# Nanobody design against the Sarcoptes scabiei guanine nucleotide exchange factor MSS4-like protein

Target sequence: MAEPEEICEDPPLKFEVNDAGKNAINVYCKIPGCKSLVFLADCALLEQYERVLPIDKTETLVKRFWRIDNMYQFENVSFTQEADTKDGKIKYLACCDCEYGPIGFQDLDTKICYVACDRVCYADCSSR

Starting nanobody (both chains are numbered sequentially): EVQLVESGGGLVQAGGSLRLSCVASGITISNNILAWYRQPPGNERDWVATIPGEKTYYADSVKGRFTVSRDNAKNTLYLQMNSLEPEDTATYYCWDDSYDIWGQGTLVTVSS

Predicted complex (target, then binder):
Amino acid sequence: MAEPEEICEDPPLKFEVNDAGKNAINVYCKIPGCKSLVFLADCALLEQYERVLPIDKTETLVKRFWRIDNMYQFENVSFTQEADTKDGKIKYLACCDCEYGPIGFQDLDTKICYVACDRVCYADCSSR
Amino acid sequence: EVQLVESGGGLVQAGGSLRLSCVASGITISNNILAWYRQPPGNERDWVATIPGEKTYYADSVKGRFTVSRDNAKNTLYLQMNSLEPEDTATYYCWDDSYDIWGQGTLVTVSS
């Protein structure tokens, strides 16, 4: 179903944010069976940040990210290929265990990492 | 135009083996996340196995008995099922994460 080009309303959040604006619960790889922990609760700020990611061999606009300023807060993330984009140089992020990606990117100028809220799991992603 | 088509299901005696196939069309599966699910009669769909590249993951109930694999040249996902038990009776579906699509399913019946 196509959505309007304008932002009418964001869909309801499938996850909770704590009083500090950070993830209220642990964040996991979305791949069924992987169960890799990406980062613990209280690590990442929710941020509205529009970025196109190459998802499933297409480019898709992503509007909500978990922002992590210190890469050492990740439990299991791989920094993969570099890309030159019109918004700067980045490295894509992937699951360290199963290599699923891109789940986000690191801005190579600021070193800030962004993980797409919809490319990770907050509960059991094996249910379909 | 994107389709997944399962085949290879049938009736088999407990202890037997079957190999299921899932042929993809309209997409190339080489870098996609592919999984097998099954729906036992009267129950919800259960996860069976996932192959998100070269790694494989299995539900505890099938570990050691089932093997998921992929043949990129044939654009086909496989599920080798050995040492089948009556509890494995279900309709088996393949699933592609990229397009969030399912096949029509193939029925496996394991008799005692």
């Amino acid at each position: 179903m196509a959505e309007p080009e304008e932002i009418c309303e964001d869909p309801p959040l499938k996850f909770e944010v704590n009083d500090a604006g950070k993830n209220a619960i642990n964040v996991y790889c979305k791949i069924p069976g992987c169960k890799s922990l990406v980062f613990l609760a209280d690590c990442a700020l929710l941020e509205q940040y529009e970025r196109v990611l190459p998802i499933d061999k297409t480019e898709t606009l992503v509007k909500r990210f978990w922002r992590i300023d210190n890469m050492y807060q990740f439990e299991n993330v791989s920094f993969t290929q570099e890309a030159d984009t019109k918004d700067g140089k980045i490295k894509y992020l992937a699951c360290c265990d199963c290599e699923y990606g891109p789940i986000g990117f690191q801005d190579l100028d600021t070193k800030i990492c962004y993980v797409a809220c919809d490319r990770v799991c907050y509960a059991d992603c094996s249910s379909r | 135009e994107v389709q997944l088509v399962e085949s290879g299901g049938g009736l088999v005696q407990a202890g037997g083996s079957l190999r299921l196939s899932c042929v993809a069309s309209g997409i190339t599966i080489s870098n996609n996340i592919l999984a097998w699910y099954r729906q036992p009669p009267g129950n919800e769909r259960d996860w069976v196995a996932t192959i998100p590249g070269e790694k494989t993951y299995y539900a505890d109930s099938v570990k050691g008995r089932f093997t998921v694999s992929r043949d990129n040249a044939k654009n086909t996902l496989y599920l080798q099922m050995n040492s089948l038990e009556p509890e494995d009776t279900a309709t088996y579906y393949c699933w592609d994460d990229s397009y969030d699509i399912w096949g029509q399913g193939t029925l496996v019946t394991v008799s005692s």

All structures and binding effects here come from computation, and none is an experimental result.

## Variant 1: P52L, Y57W, D97E

Q: What happens with P52L and Y57W in the binder's CDR2 and D97E in its CDR3?

A: Computed binding goes up, and this variant becomes the parent, the design that is modified next and used for comparison. Leu52 rests against target Tyr100, whereas proline lay against Ile31. The larger Trp57 keeps tyrosine's contact with target Cys98 and adds Ile31. Glu97 preserves the salt bridge to target Lys30 and also packs against it. Broader packing may explain the gain, though no one substitution can be credited.

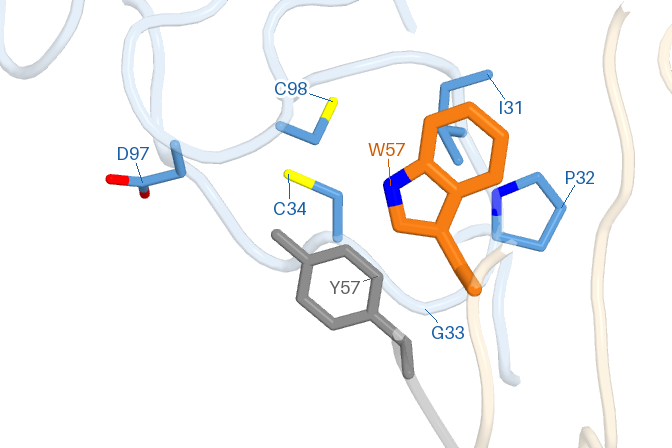
Y57W near target Ile31 and Cys98, with the old side chain gray, the new one orange and target residues blue. These views use one predicted model apiece and draw its polar contacts as dashes; the text follows the consensus of the predictions, so the two can differ.

## Variant 2: L52Y

Q: How does a tyrosine fare at binder position 52?

A: L52Y is predicted to be advantageous and is carried forward. Leucine packed against target Tyr100, while tyrosine reaches both Tyr100 and Ile31. Its broad ring probably covers this hydrophobic patch more fully.

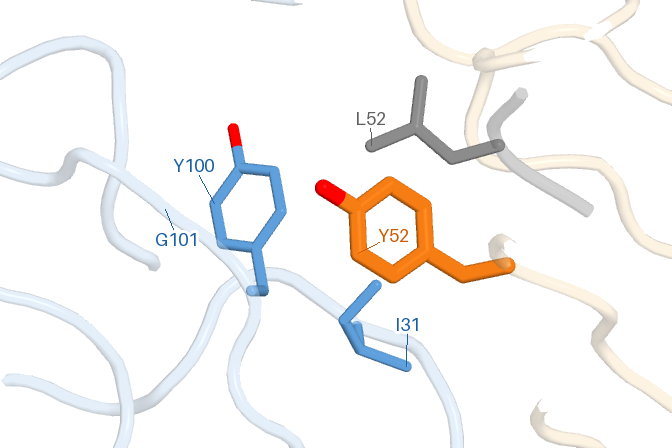
L52Y beside target Ile31 and Tyr100.

## Variant 3: I33P, Y52I, G53N

Q: What follows from I33P in CDR1 together with Y52I and G53N?

A: The predicted effect is strongly negative, so the parent stays. The variant cannot be placed reliably on the target. Binder Ile33 and Tyr52 both covered target Ile31 and Tyr100, so altering them together may undermine that patch. Gly53 had no stable contact.

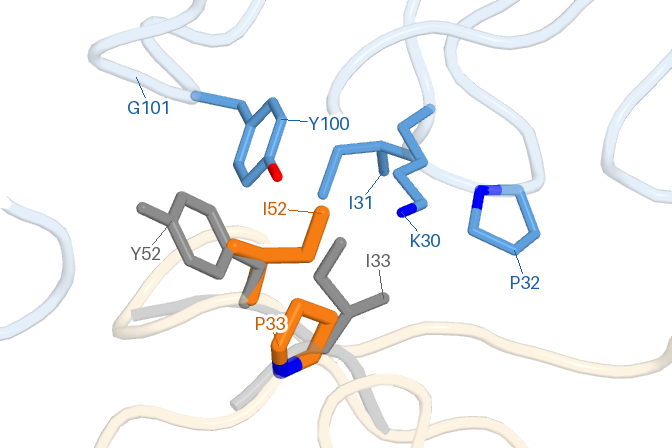
I33P and Y52I laid onto the parent's pose, near target Ile31 and Tyr100.

## Variant 4: K55R, W57L, E97D

Q: What do K55R and W57L in CDR2 do alongside a return to Asp97?

A: The predicted effect is positive, making this the new parent. Binder Lys55 lay against target Cys98, whereas Arg55 forms a salt bridge with Glu99. Leu57 keeps target Gly33 and Cys34 but gives up tryptophan's contacts with Ile31 and Cys98. Asp97 still pairs with target Lys30, and binder Tyr52 gains a hydrogen bond to the Cys98 backbone. The new polar contacts plausibly help, but the substitutions' shares cannot be separated.

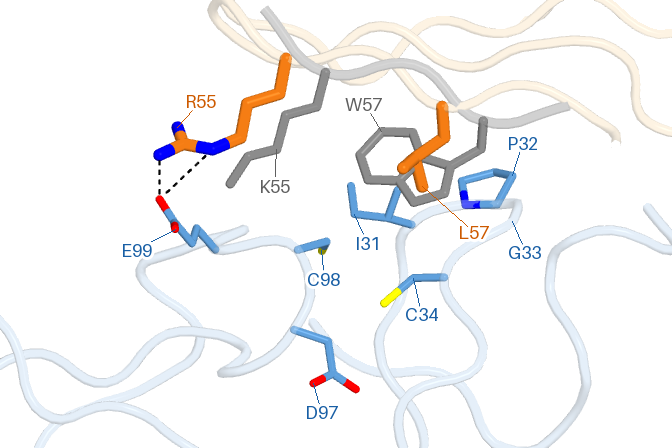
W57L and K55R near target Gly33, Cys34, Cys98 and Glu99.

## Variant 5: Y52S

Q: What if binder position 52 carries a small, polar serine?

A: Computed binding goes down, and Tyr52 is kept. Tyrosine packed against target Ile31, Cys98 and Tyr100 and hydrogen-bonded to the Cys98 backbone. Serine only grazes Ile31, Asp56 and Tyr100 of the target, so its hydroxyl seems too close to the backbone to do the same job.

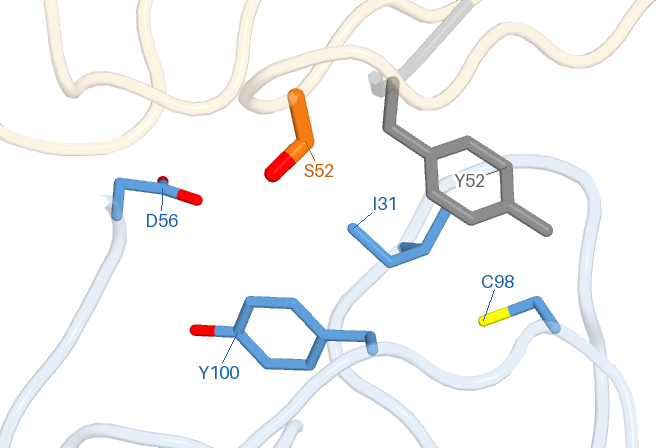
Y52S with target Ile31, Asp56, Cys98 and Tyr100.

## Variant 6: Y52P

Q: How does the starting proline do at position 52 in this parent?

A: Y52P is predicted to be severely damaging and is not kept. Proline merely brushes target Ile31, leaving Cys98 and Tyr100 without their tyrosine partner. Backbone hydrogen bonds gained by binder Tyr37 and Arg55 apparently cannot compensate.

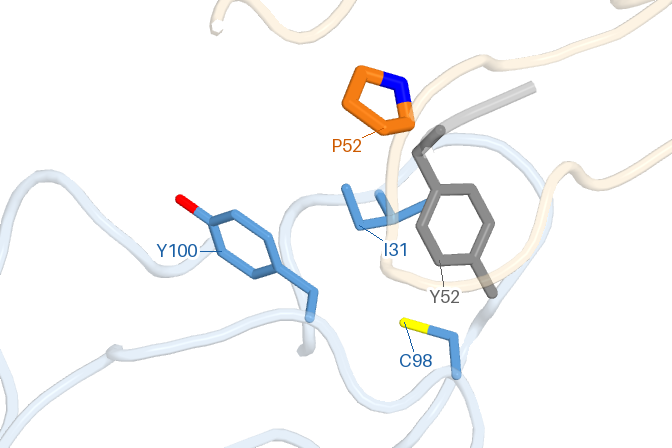
Y52P beside target Ile31, Cys98 and Tyr100.

## Variant 7: Y52W, L57K, D97A

Q: What is the result of combining Y52W, L57K and D97A?

A: The predicted effect is negative, and the parent stands. Trp52 retains target Ile31 and Cys98 but loses Tyr100 and the backbone hydrogen bond. Lys57 keeps target Gly33 but not Cys34, and uncharged Ala97 cannot form the salt bridge to Lys30. Any of these losses could contribute.

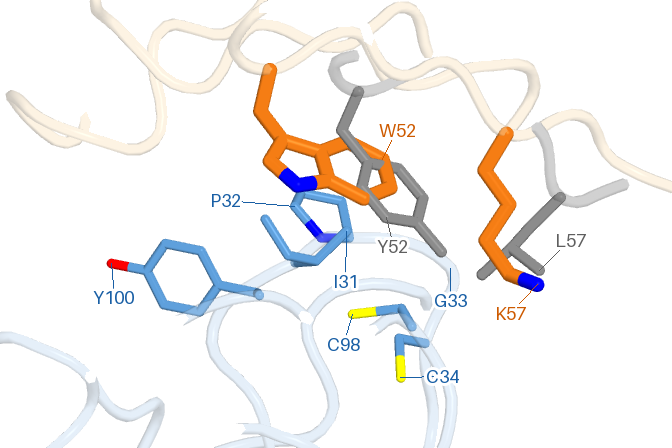
Y52W and L57K near target Ile31, Gly33, Cys34, Cys98 and Tyr100.

## Variant 8: Y52I, G53N, L57Y

Q: How does CDR2 respond to Y52I, G53N and L57Y?

A: Computed binding goes down sharply, leaving the parent in place. No dependable pose emerges, so new contacts cannot be read. Isoleucine lacks the ring and hydroxyl of binder Tyr52, a possible cause that cannot be separated from the other two substitutions.

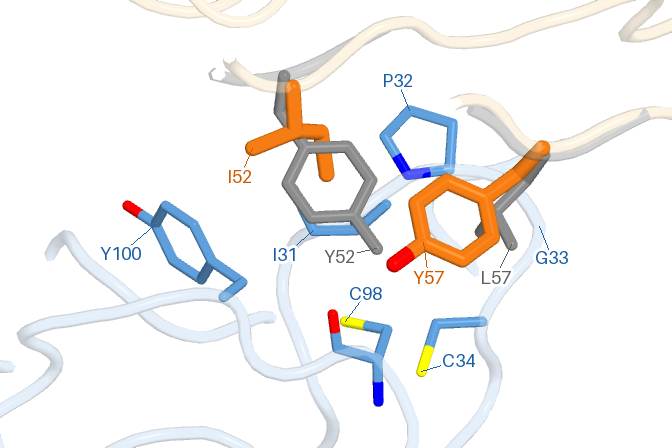
L57Y and Y52I laid onto the parent's pose, near target Ile31, Gly33, Cys34 and Tyr100.

## Variant 9: R55I, W95Y, D97Q

Q: What comes of R55I in CDR2 with W95Y and D97Q in CDR3?

A: This set is predicted to be highly damaging and is dropped. Ile55 and Gln97 are neutral, so the salt bridges to target Glu99 and Lys30 disappear, although Gln97 packs against Lys30 and Pro32. Tyr95 gains a hydrogen bond to target Arg128 but loses tryptophan's contact with Pro32. The new contacts seem a poor exchange for the old.

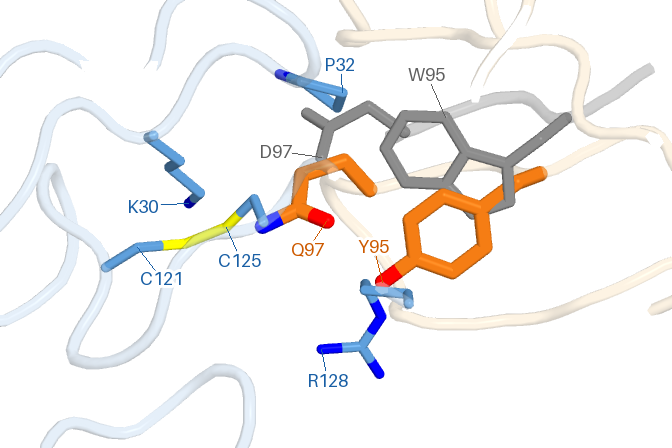
D97Q and W95Y near target Lys30, Pro32 and Arg128.

## Variant 10: T50I, Y52V, W95Q

Q: What do T50I and Y52V in CDR2 do when paired with W95Q?

A: The predicted effect is strongly negative, and the parent is retained. The binding pose is uncertain. In the parent, Thr50 packs against target Ile31 and Pro32 and hydrogen-bonds to the Pro32 backbone. Isoleucine has no hydroxyl to offer there, and the aromatic rings at binder positions 52 and 95 are gone too.

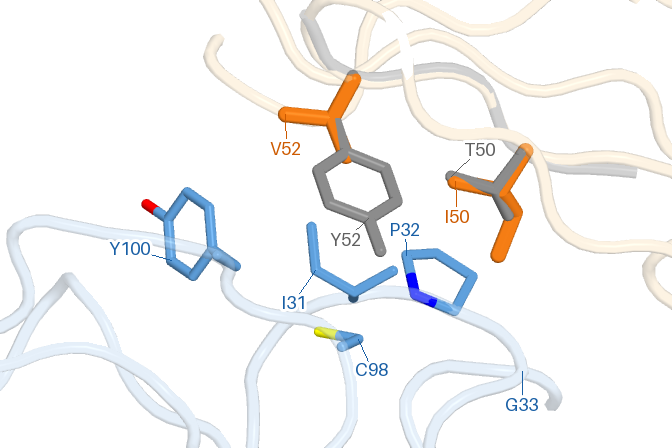
Y52V and T50I laid onto the parent's pose, near target Ile31, Pro32 and Tyr100.

## Variant 11: D100E

Q: What happens when the binder's CDR3 Asp100 is lengthened to glutamate?

A: D100E is predicted to be tolerated, with no clear change, so the parent keeps Asp100. Aspartate forms a salt bridge with target Arg128, while glutamate pairs with Lys14 instead. Trading one basic partner for another may explain the even result.

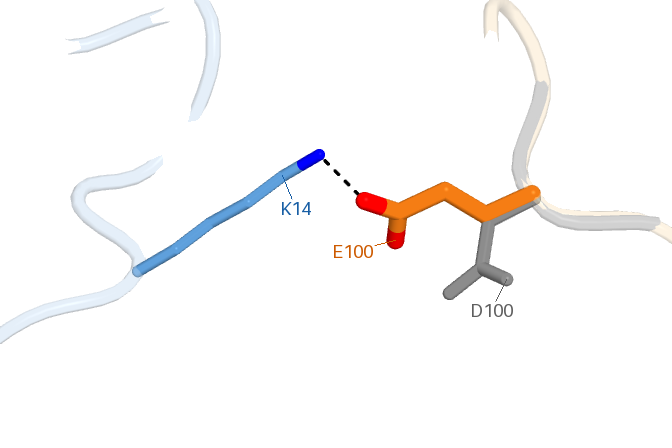
D100E near target Lys14, with the parent binder laid onto the new pose.

## Variant 12: T50Y, Y52F, R55H

Q: How do T50Y, Y52F and R55H behave together?

A: Computed binding goes down steeply, and the variant is set aside. Its position on the target is unresolved. Tyr50 might crowd target Ile31 and Pro32, Phe52 lacks tyrosine's hydroxyl, and the mostly neutral His55 is a poor partner for target Glu99. These remain guesses from chemistry.

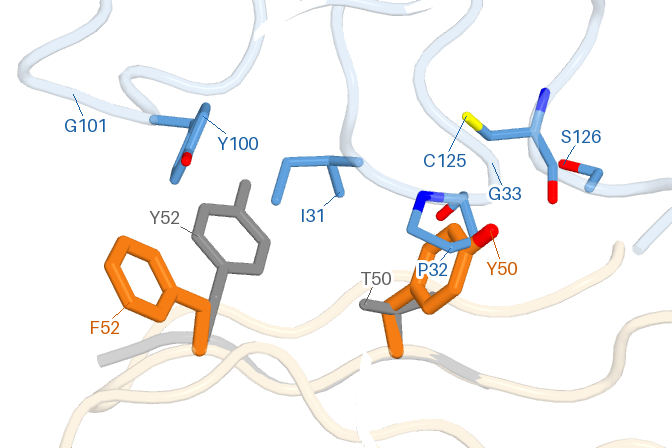
Y52F and T50Y laid onto the parent's pose, near target Ile31, Pro32 and Tyr100.

## Variant 13: W95Y

Q: What does W95Y do on its own?

A: It is predicted to be severely damaging, so Trp95 stays. Tryptophan spans target Pro32 and Arg128, but tyrosine packs only against Arg128. Binder Ile33 also loses target Lys30. The larger ring system appears necessary to bridge the two target loops.

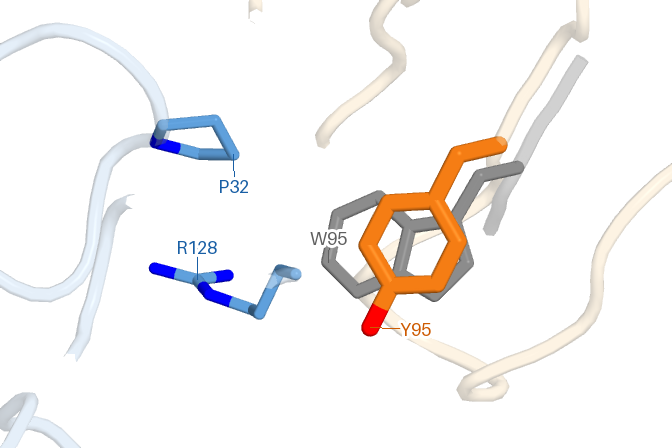
W95Y with target Pro32 and Arg128.

## Variant 14: Y52I, L57R, D100N

Q: What is the effect of Y52I, L57R and D100N?

A: The predicted effect is strongly negative, and the parent is unchanged. Ile52 keeps target Ile31 and Tyr100 but loses both packing and hydrogen bonding with Cys98. Neutral Asn100 gives up the salt bridge to target Arg128. Arg57 packs against target Cys34 and Cys98 and hydrogen-bonds to the Gly33 backbone, apparently without offsetting those losses.

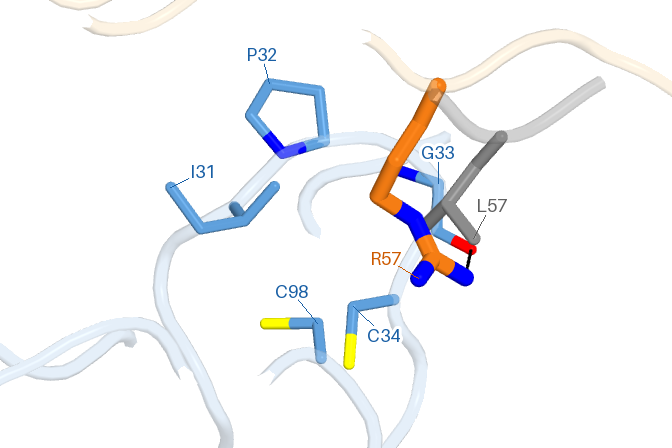
L57R near target Gly33, Cys34 and Cys98.

## Variant 15: Y52R

Q: How does a long, charged arginine fare at binder position 52?

A: Computed binding goes down, and tyrosine remains. Arginine preserves the hydrogen bond to the target's Cys98 backbone and the contact with Tyr100, but no longer packs against Ile31 or Cys98. Binder Thr50 loses Ile31 as well. This suggests that the hydrogen bond needs hydrophobic packing alongside it.

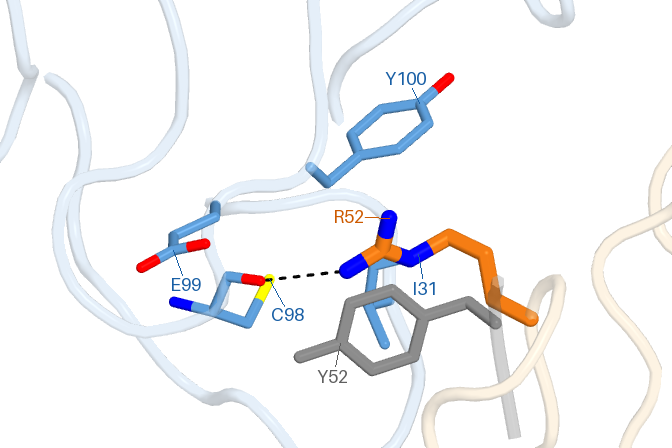
Y52R with target Ile31, Cys98 and Tyr100.

## Variant 16: I33L

Q: What if the binder's CDR1 Ile33 becomes its isomer, leucine?

A: I33L is predicted to be highly damaging and is not adopted. Isoleucine contacts target Lys30, Ile31 and Tyr100, whereas leucine contacts Ile31 and Pro32. Binder Tyr52 also stops packing against target Cys98. The two side chains are equal in size, so the position of the branch probably matters.

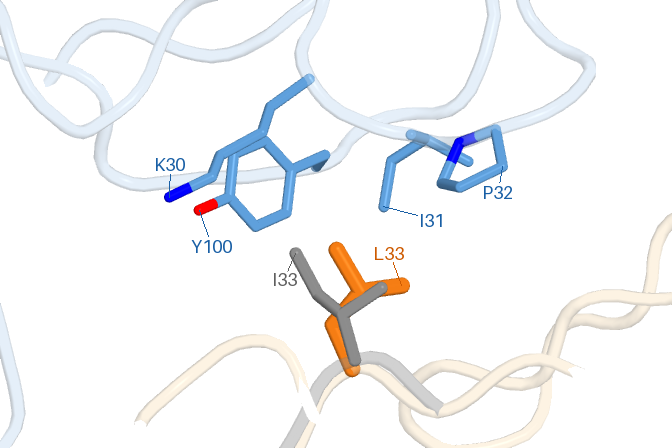
I33L among target Lys30, Ile31, Pro32 and Tyr100.

## Variant 17: N32D, Y52I, G53N

Q: What results from N32D in CDR1 with Y52I and G53N?

A: Computed binding goes down markedly, so the parent holds. Binder positions 32 and 53 had no lasting target contact, and Asn53 gains none. Asp32 skims target Asp56, bringing like charges together. Ile52 again lacks tyrosine's contacts with target Cys98, a likely contributor, although Y52I is not tested alone.

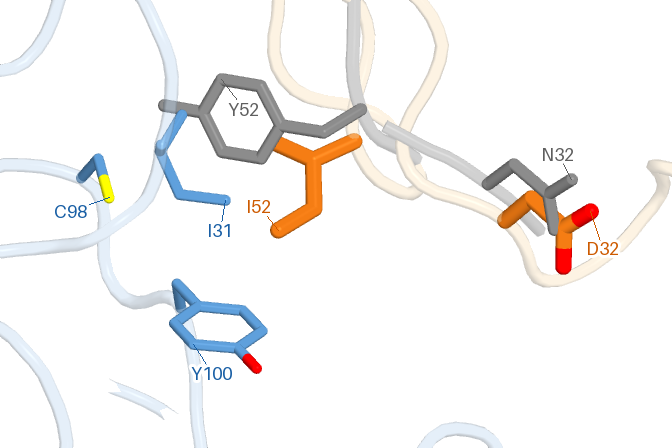
Y52I and N32D, with target Ile31, Cys98 and Tyr100.

## Variant 18: Y52E, D97S, D100G

Q: What do Y52E, D97S and D100G do in combination?

A: The predicted effect is strongly negative, and the parent is kept. Glu52 holds target Ile31 and Tyr100 but loses Cys98. Ser97 and Gly100 abandon the salt bridges to target Lys30 and Arg128, and binder Arg55 loses its bridge to Glu99. The missing charge pairs probably account for part of the decline.

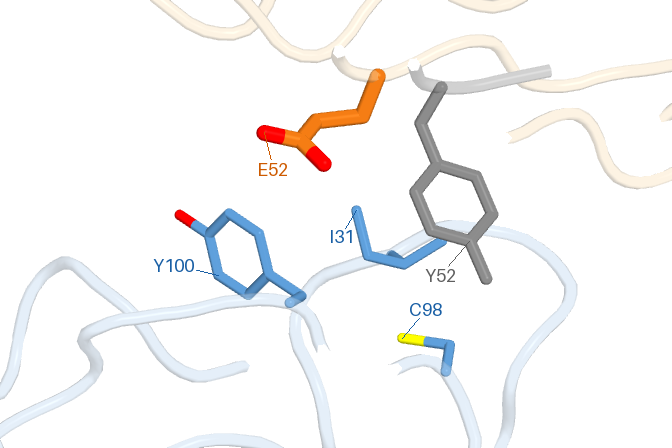
Y52E beside target Ile31, Cys98 and Tyr100.

## What this target wants from a binder

The best design is variant 4, which differs from the start by P52Y, K55R and Y57L. It is predicted to bind far better than the starting nanobody, and its interface is modelled with confidence.

Final sequence: EVQLVESGGGLVQAGGSLRLSCVASGITISNNILAWYRQPPGNERDWVATIYGERTLYADSVKGRFTVSRDNAKNTLYLQMNSLEPEDTATYYCWDDSYDIWGQGTLVTVSS

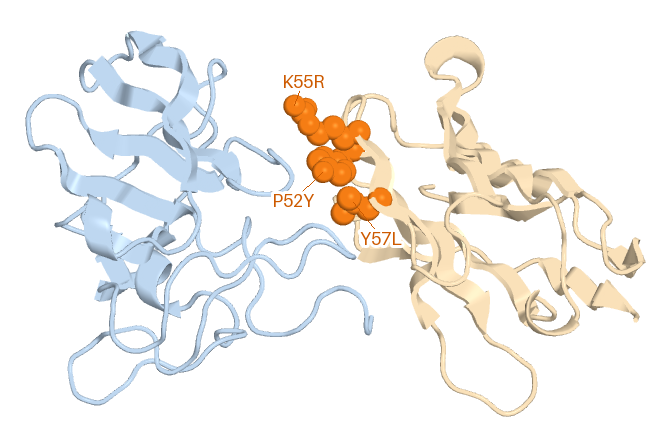
The final complex, with the target pale blue, the binder pale orange and side chains that differ from the start as orange spheres.

The predictions favor a close hydrophobic fit against the target's loops, with the clearest evidence at three binder positions. Position 52 prefers tyrosine, which covers target Ile31 and Tyr100 while hydrogen-bonding to the Cys98 backbone. Position 33 prefers the branched shape of isoleucine, and position 95 a tryptophan spanning target Pro32 and Arg128.

Around this core, the favored design matches charges, pairing binder Arg55 with target Glu99, binder Asp97 with target Lys30, and binder Asp100 with target Arg128. Glutamate is tolerated at position 100. Binder Thr50 hydrogen-bonds to the target's Pro32 backbone, and Leu57 covers Gly33 and Cys34. Positions 50, 55, 57 and 97 change only in combinations, so their preferences are less certain. Framework Tyr37, Trp47 and Trp102 also contact the target but are untested.

The predictions argue against serine, proline, leucine or arginine at binder position 52, and against even the conservative-looking I33L and W95Y. Removing the acidic side chains at 97 and 100 or the arginine at 55 also looks risky, although that evidence comes only from combined substitutions.